# A helical minibinder against the calcium-binding protein CcbP

The target is a betaproteobacterial sequence annotated as CcbP, the calcium-binding protein known from Anabaena, and may represent a single domain.

Target sequence: MPRRVREDPAREDRILFEIVVDAYNETERAMSWYYYLQDKLKLPFTAKCRLPRAASPTTTHLEVVVLAMAPEDECMSEVHVIAKAGRSKLTVPLEQLECLSEDSESRQAVSDWHYWRARGYMY

Starting binder, 92 residues: MKEGLSPEERIFEKRLKQSLGAFVRKAKKRLKFLKRGIAFPEGSYDRLEKRGKEHEKNRDIFSEEEQKKLEKGLELREKAVKKAREMRKANQ

Here is the predicted structure of the unmutated complex.
Amino acid sequence: MPRRVREDPAREDRILFEIVVDAYNETERAMSWYYYLQDKLKLPFTAKCRLPRAASPTTTHLEVVVLAMAPEDECMSEVHVIAKAGRSKLTVPLEQLECLSEDSESRQAVSDWHYWRARGYMY
Amino acid sequence: MKEGLSPEERIFEKRLKQSLGAFVRKAKKRLKFLKRGIAFPEGSYDRLEKRGKEHEKNRDIFSEEEQKKLEKGLELREKAVKKAREMRKANQ
Repeated sequence: MPRRVREDPAREDRILFEIVVDAYNETERAMSWYYYLQDKLKLPFTAKCRLPRAASPTTTHLEVVVLAMAPEDECMSEVHVIAKAGRSKLTVPLEQLECLSEDSESRQAVSDWHYWRARGYMY
Repeated sequence: MKEGLSPEERIFEKRLKQSLGAFVRKAKKRLKFLKRGIAFPEGSYDRLEKRGKEHEKNRDIFSEEEQKKLEKGLELREKAVKKAREMRKANQ
């Protein structure tokens, strides 16, 4: 099942009329999400990175610091960010990150992205 | 008075306010790409101009803070449209 969550009218309204408004093709929607997130996320922020399924049936998380949006051309299929884990920098799908920012707008923006992905929407 | 109770009017005002951020972000991004020599399709600039005119016509609906954001977006849009026209002339 590609979709796991029920429609949330408030998120649908925000996505349609604040995020992807006036976007008429896949590229424009991808760019709309990219710049909306770039605008809303207060960087840097701490996040938990969900480890791959192969690790355990119970989820395990690696704490990372999200430093920046990945470049636009790396976000045309899904949003990626540049995160620091220890001394390493990684490009990580935002879908894999639980935002731990104290900034409510940042938390909402990440949550809206998760909702988009969980609904199985295509750009 | 403030008897603008029409459901249609309330939705229009909500949609207008919701779209302001997207308008500003698009204006900024179009200009950034144009400065790098990368143009969006021409219809993209037409839609940006149409949205800006709608916002400008209805500026009284916006709060003072929102009006400042709108003014920034209109400035960016104008620069982007002007630069896009200059690039098209260079292709003649």

The site is strongly acidic. The target's helices supply D13, E18, E28, D39, E72 and D73, together with the greasier side chains of F17, M31, Y35 and Y36, and a loop from V21 to N25 adds D22 and Y24. The binder meets this surface mainly through helix 1, helped by the following loop and helix 2.

Every structure and outcome here comes from prediction, with nothing measured at the bench. All mutations are in the binder, and each design is built on and compared with the running best, initially the starting sequence.

## Helix 1 and the surface around target Y35

Design 1 makes Q18→N and R25→W, both in helix 1, and is far less likely to bind, by the model. Originally Q18 hydrogen-bonds to target D13, while R25 lies against target Y35 and Y36, bonds to the backbone of E18 and forms a salt bridge with D39. The variant cannot be placed reliably. Asparagine has less reach and tryptophan no charge, so either could be responsible.

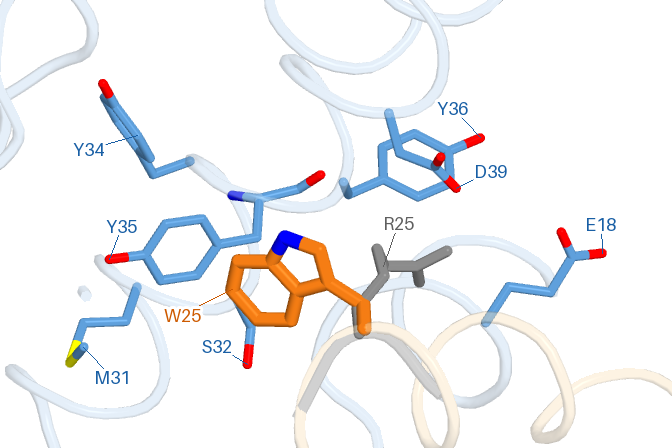
R25→W near target E18, Y35, Y36 and D39, with the variant laid onto the earlier pose, the old side chain gray, the new one orange and target residues blue. Dashes in these pictures mark polar contacts in a single prediction; the text counts only contacts that most of the models share.

Design 2 combines K29→F in helix 1, F40→M in the loop and E71→A in helix 3, for a predicted gain. F29 gives up lysine's hydrogen bond to target Y35 but rests against both that ring and M31, a natural setting for phenylalanine. M40 leaves target M31, which binder F33 now meets, and only grazes T27 and E28. Position 71 stays clear of the target. Better hydrophobic packing is a plausible cause, and all three mutations enter the running best.

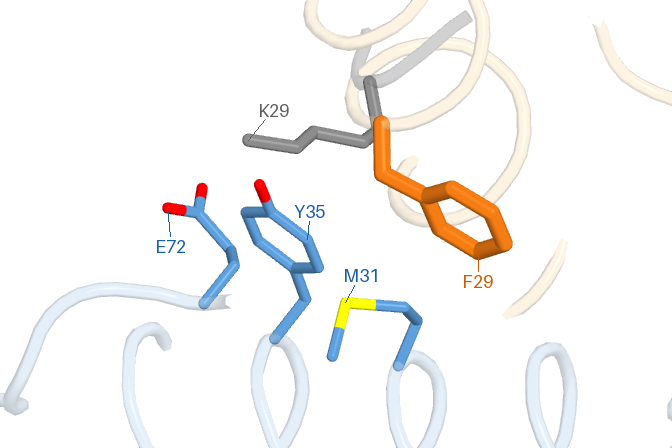
K29→F with target M31, Y35 and E72.

Design 3, with A22→F and R30→S in helix 1, is expected to be a much weaker binder. F22 presses against target V21 and D22 where alanine made only glancing contact, and S30 drops arginine's salt bridge to target E28. Binder K26 also loses its hold on target D22 and S32, suggesting that the ring crowds it.

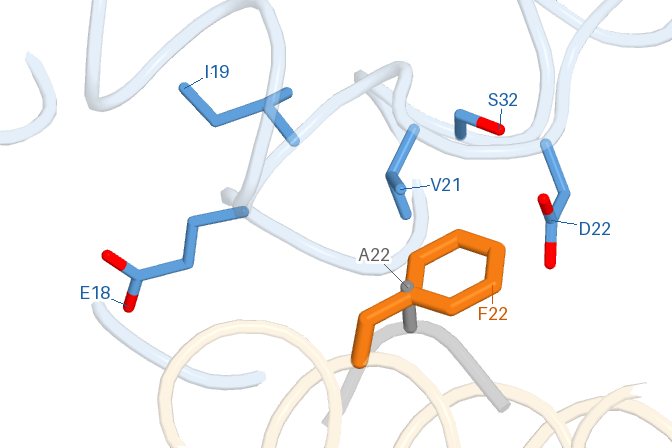
A22→F beside target E18, V21, D22 and S32.

Design 4 puts valine at two helix 1 positions, R15→V and R25→V, and the result is a large predicted loss. R15 had paired with target D13 and leaned on F17, and R25 had paired with D39. Short, uncharged valine can make neither salt bridge, and no dependable pose emerges.

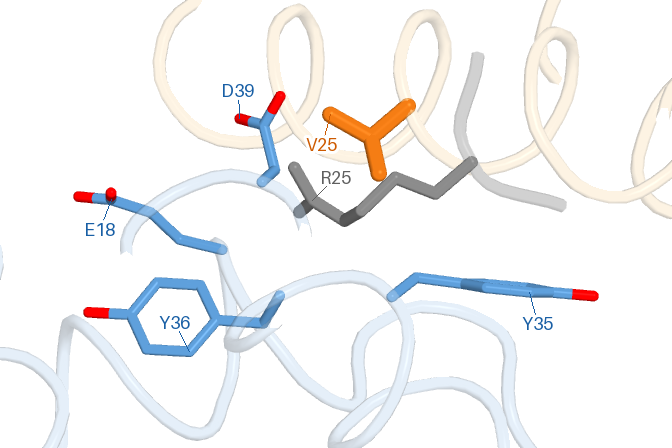
R25→V with target E18, Y35, Y36 and D39.

Design 5 swaps R25→K and R36→K, again in helix 1, and is predicted to bind far worse. K25 keeps the salt bridge to target D39 but loses Y36 and the E18 backbone, while K36 lets go of target D73. Charge alone evidently falls short, perhaps because arginine's broad guanidinium group can bond in several directions at once.

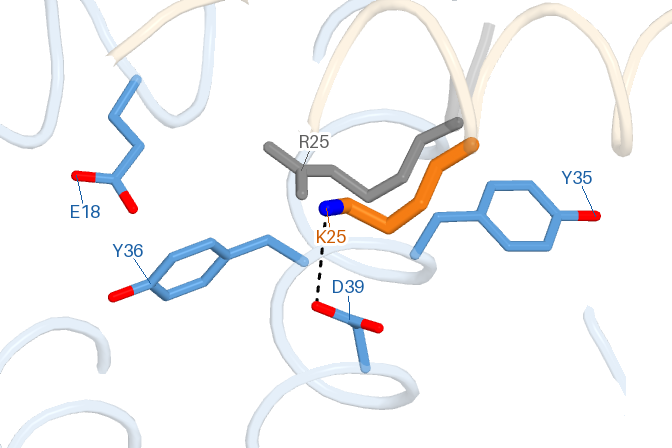
R25→K alongside target E18, Y35, Y36 and D39.

## The target's D22 loop and its surroundings

With K26→R in helix 1 and R47→L in helix 2, design 6 is expected to be a stronger binder. R26 keeps lysine's contacts with target D22 and S32, and adds a salt bridge to E28 and a hydrogen bond to the V21 backbone. L47 lies against target Y24 as the arginine did, now joined by binder P41 and S44. Either the richer polar network or the closer cover of the tyrosine could help. This becomes the running best.

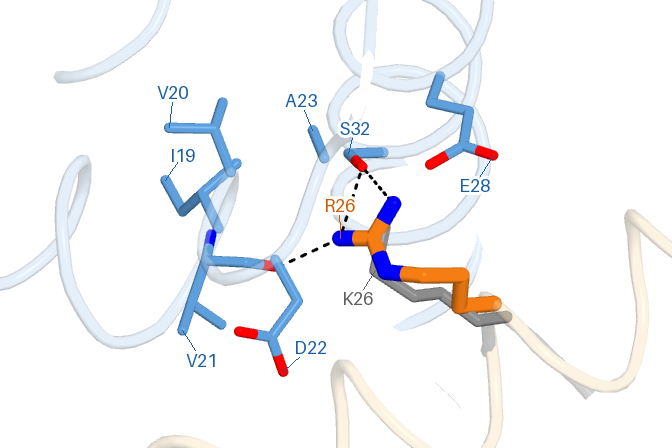
K26→R among target V21, D22, A23, E28 and S32.

Design 7 carries R25→Q and F29→Y in helix 1 and L47→M in helix 2, and is predicted to bind worse. Of arginine's partners on the target, Q25 retains only Y35. Y29 holds target M31 and Y35 but slips off E28, while M47 reaches D22 as well as Y24. The biggest change is at position 25, making it the likeliest cause.

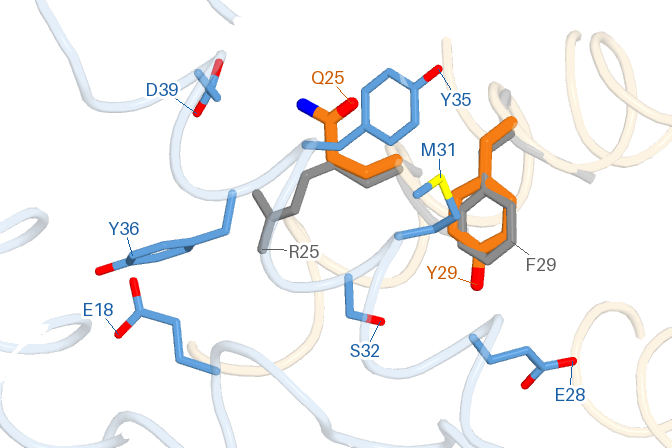
F29→Y and R25→Q with target E28, M31, Y35, Y36 and D39.

Design 8 pairs R25→A in helix 1 with R51→H in helix 2, at a large predicted loss. A25 touches just Y35 on the target, and H51 replaces a salt bridge to target D22 with a hydrogen bond. Binder K14 also parts from target D13. Removing two positive charges from such an acidic interface is probably costly.

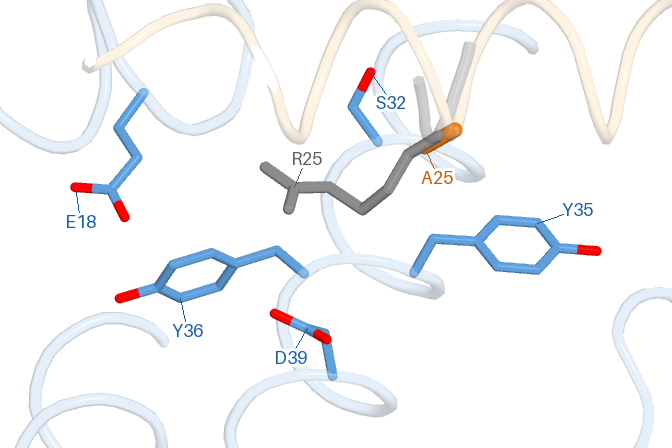
R25→A facing target E18, Y35, Y36 and D39.

Design 9 introduces A22→G and R36→K in helix 1 and G43→E in helix 2, and the model finds it less likely to bind. G22 only brushes target E18, and K36 again lacks the salt bridge to target D73. E43 settles against target Y24 as binder S44 leaves it. Glycine may also loosen helix 1, and glutamate adds an unhelpful negative charge.

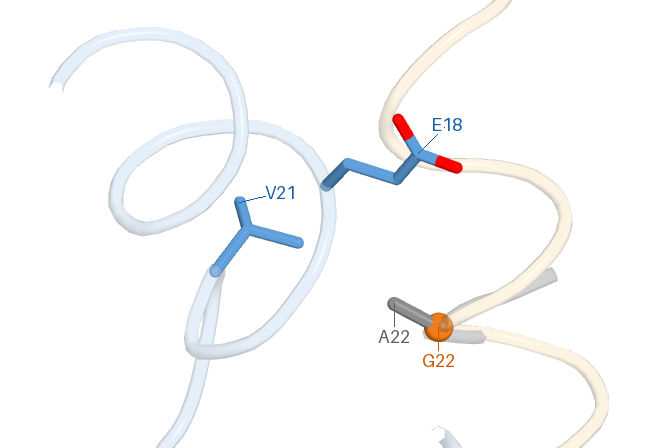
A22→G near target E18 and V21.

## Salt bridges and aromatic contacts across the site

For design 10, R15→H and R36→V in helix 1 with R51→M in helix 2, the prediction is much weaker binding. These arginines had paired with target D13, D73 and D22, respectively. Their replacements are essentially neutral, which may be why the model finds no convincing arrangement for the complex.

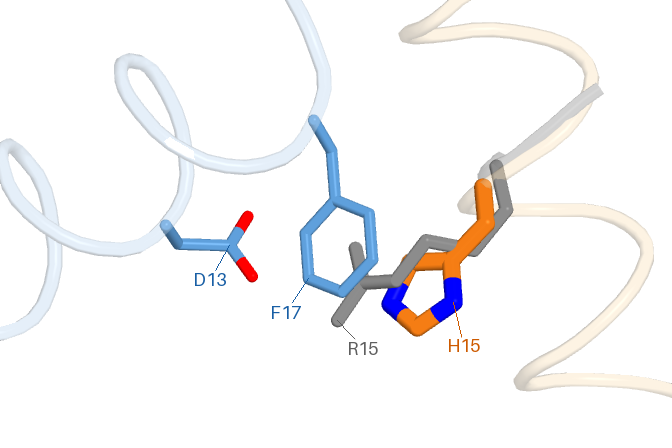
R15→H with target D13 and F17.

Design 11 changes helix 1 by R15→K and R25→I and is far less likely to bind, by the model. K15 stays against target F17 but, despite its charge, misses D13. I25 touches target Y35 and Y36 with no way to bond to D39 or the E18 backbone. Nonpolar contact survives at both positions, so the missing polar bonds seem to matter.

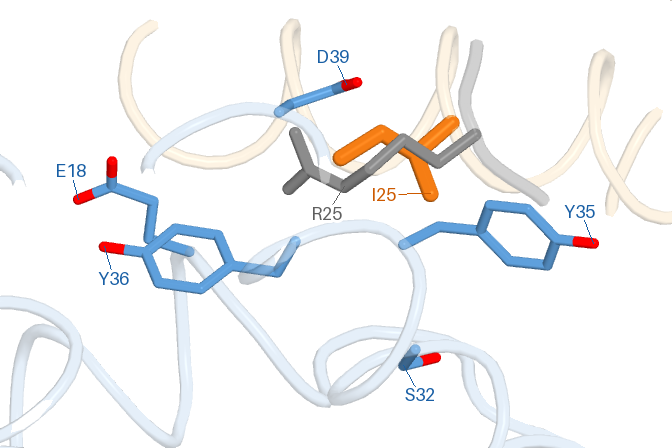
R25→I against target E18, Y35, Y36 and D39.

Design 12 has P41→L in the loop and G43→W in helix 2, and is predicted to bind much worse. P41 had rested on target Y24, with G43 just within reach of it. The new pose is too uncertain to interpret, though losing proline's rigidity or forcing in a bulky indole could each disturb this corner.

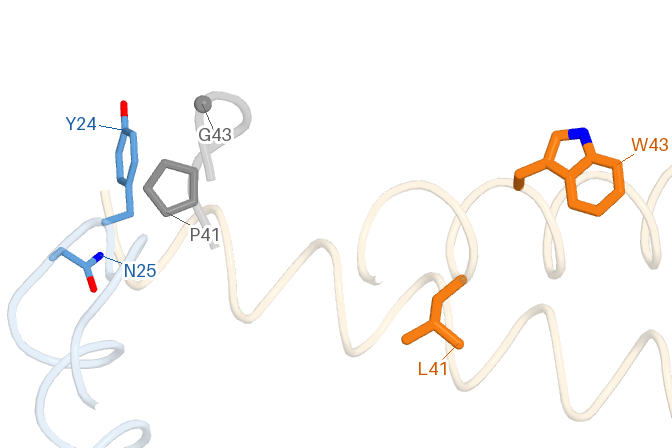
P41→L and G43→W near target Y24 and N25, with the variant laid onto the earlier pose.

Design 13 brings R15→I, R25→H and R36→G to helix 1, giving a large predicted loss. I15 keeps target F17 without D13, H25 offers target D39 a hydrogen bond in place of a salt bridge, and G36 cannot reach target D73. Charge pairing is thus weakened all along the helix.

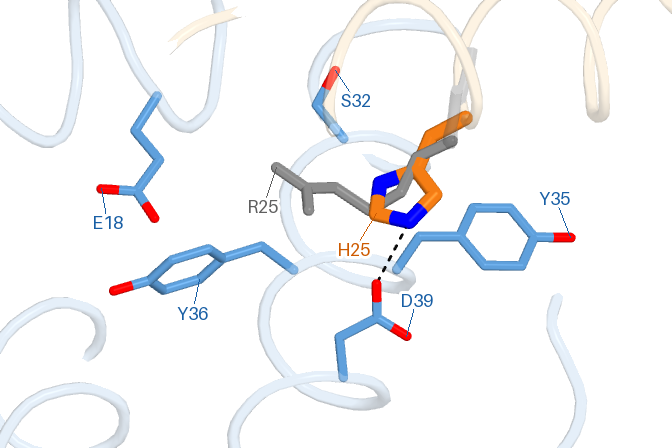
R25→H with target E18, Y35, Y36 and D39.

## The acidic side chains flanking helix 1

Design 14, K14→F with Q18→Y early in helix 1, is expected to be a weaker binder. Both original residues bonded to target D13, whereas neither ring finds a lasting partner, and binder R15 loses target D13 and F17 too. This end of the helix appears to lift away, and new bonds from binder S19 and R25 to target E18 do not compensate.

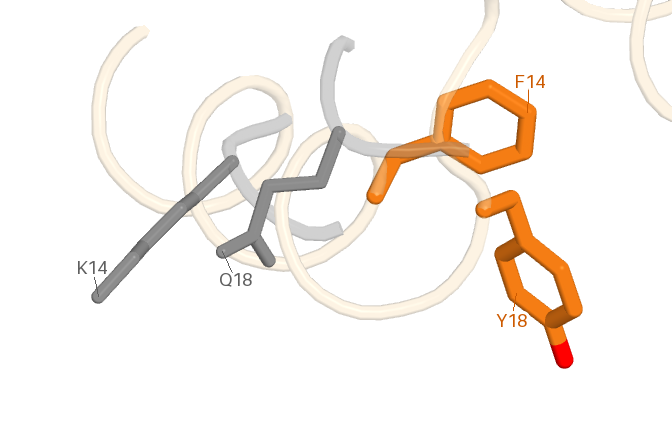
Q18→Y and K14→F, with the old binder laid onto the new pose and no target residue close enough to draw.

Design 15 takes R15→I and K32→R in helix 1 with G43→A in helix 2, and is predicted to bind far worse. R32 keeps the salt bridge to target E72 and adds a hydrogen bond to Y35, while A43 loses a faint contact with target Y24. I15 gives up target D13, the most obvious cost, although these changes hardly explain so large a drop.

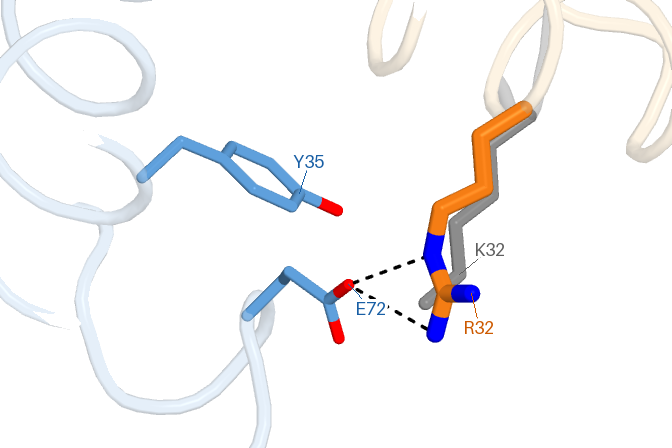
K32→R with target Y35 and E72.

Design 16, with K14→R, R15→I and K32→E in helix 1, is expected to be a far weaker binder. R14 preserves its salt bridge to target D13, but I15 again has none. E32 abandons target E72, as like charges would be expected to, and binder R36 switches from target D73 to E72. Both ends of the helix probably suffer.

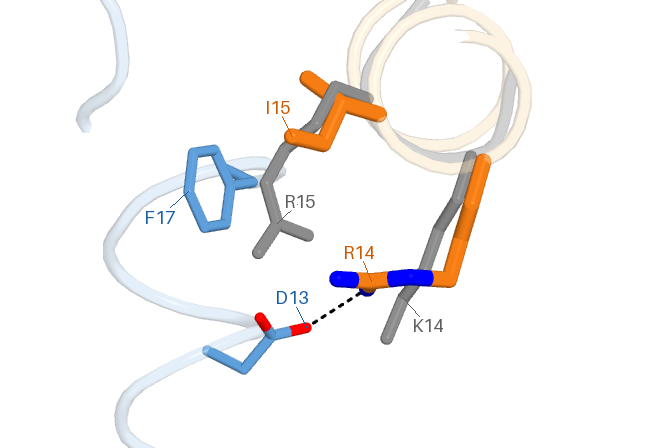
R15→I and K14→R beside target D13 and F17.

Design 17 makes R15→L and R36→I in helix 1, and is a predicted loss. L15 still lies against target F17, but the salt bridges from these positions to target D13 and D73 are gone. The drop is smaller than in the other designs that replace R15, for reasons the contacts leave unclear.

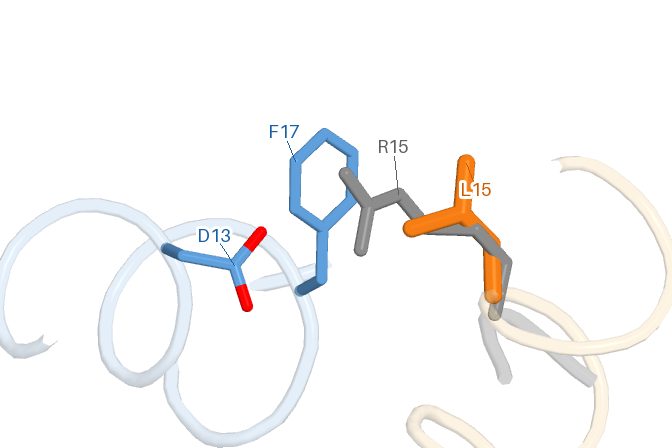
R15→L next to target D13 and F17.

Design 18 joins R30→L in helix 1 to A39→D in the loop, and is more likely to bind, by the model. L30 only skims target E28, where arginine had a salt bridge, and position 39 remains away from the target. Binder R26 still pairs with E28 and shifts its backbone bond from target V21 to D22. The contacts do not explain the gain, but they suggest R30's salt bridge is dispensable with R26 present. Both mutations are kept.

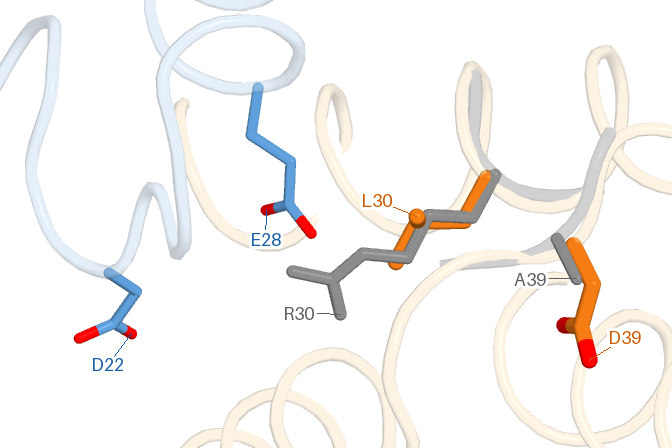
R30→L and A39→D with target D22 and E28.

## What the target wants from a binder

Design 18 is the best overall, carrying K26→R, K29→F, R30→L, A39→D, F40→M, R47→L and E71→A. It is predicted to bind far better than the starting design, with a confidently modelled interface.

Final sequence: MKEGLSPEERIFEKRLKQSLGAFVRRAKFLLKFLKRGIDMPEGSYDLLEKRGKEHEKNRDIFSEEEQKKLAKGLELREKAVKKAREMRKANQ

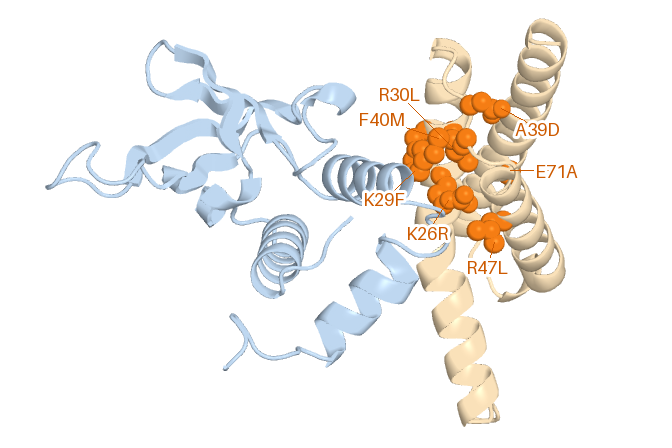
The whole final complex, with the target pale blue, the binder pale orange and side chains that differ from the start as orange spheres.

The predictions favor long, basic side chains aimed at the target's acids. Binder R25 spans target E18, Y35, Y36 and D39, and binder R26 links target D22 and E28. At one end of helix 1, K14, R15 and the polar Q18 gather around target D13. At the other, K32 and R36 meet target E72 and D73, while R51 in helix 2 pairs with target D22.

Among these charges, the model favors nonpolar cover: binder F29 and F33 over target M31, with F29 also on Y35, M40 by target T27 and E28, and P41 and L47 around target Y24.

The clearest thing to avoid is replacing binder R15, R25 or R36, since every design that does so is predicted to bind worse, even with lysine. Rings at binder positions 14, 18, 22 or 43 and an acid at 32 also appear only in predicted losses. Because mutations always come in groups, these preferences are inferences, firmest where the same pattern recurs.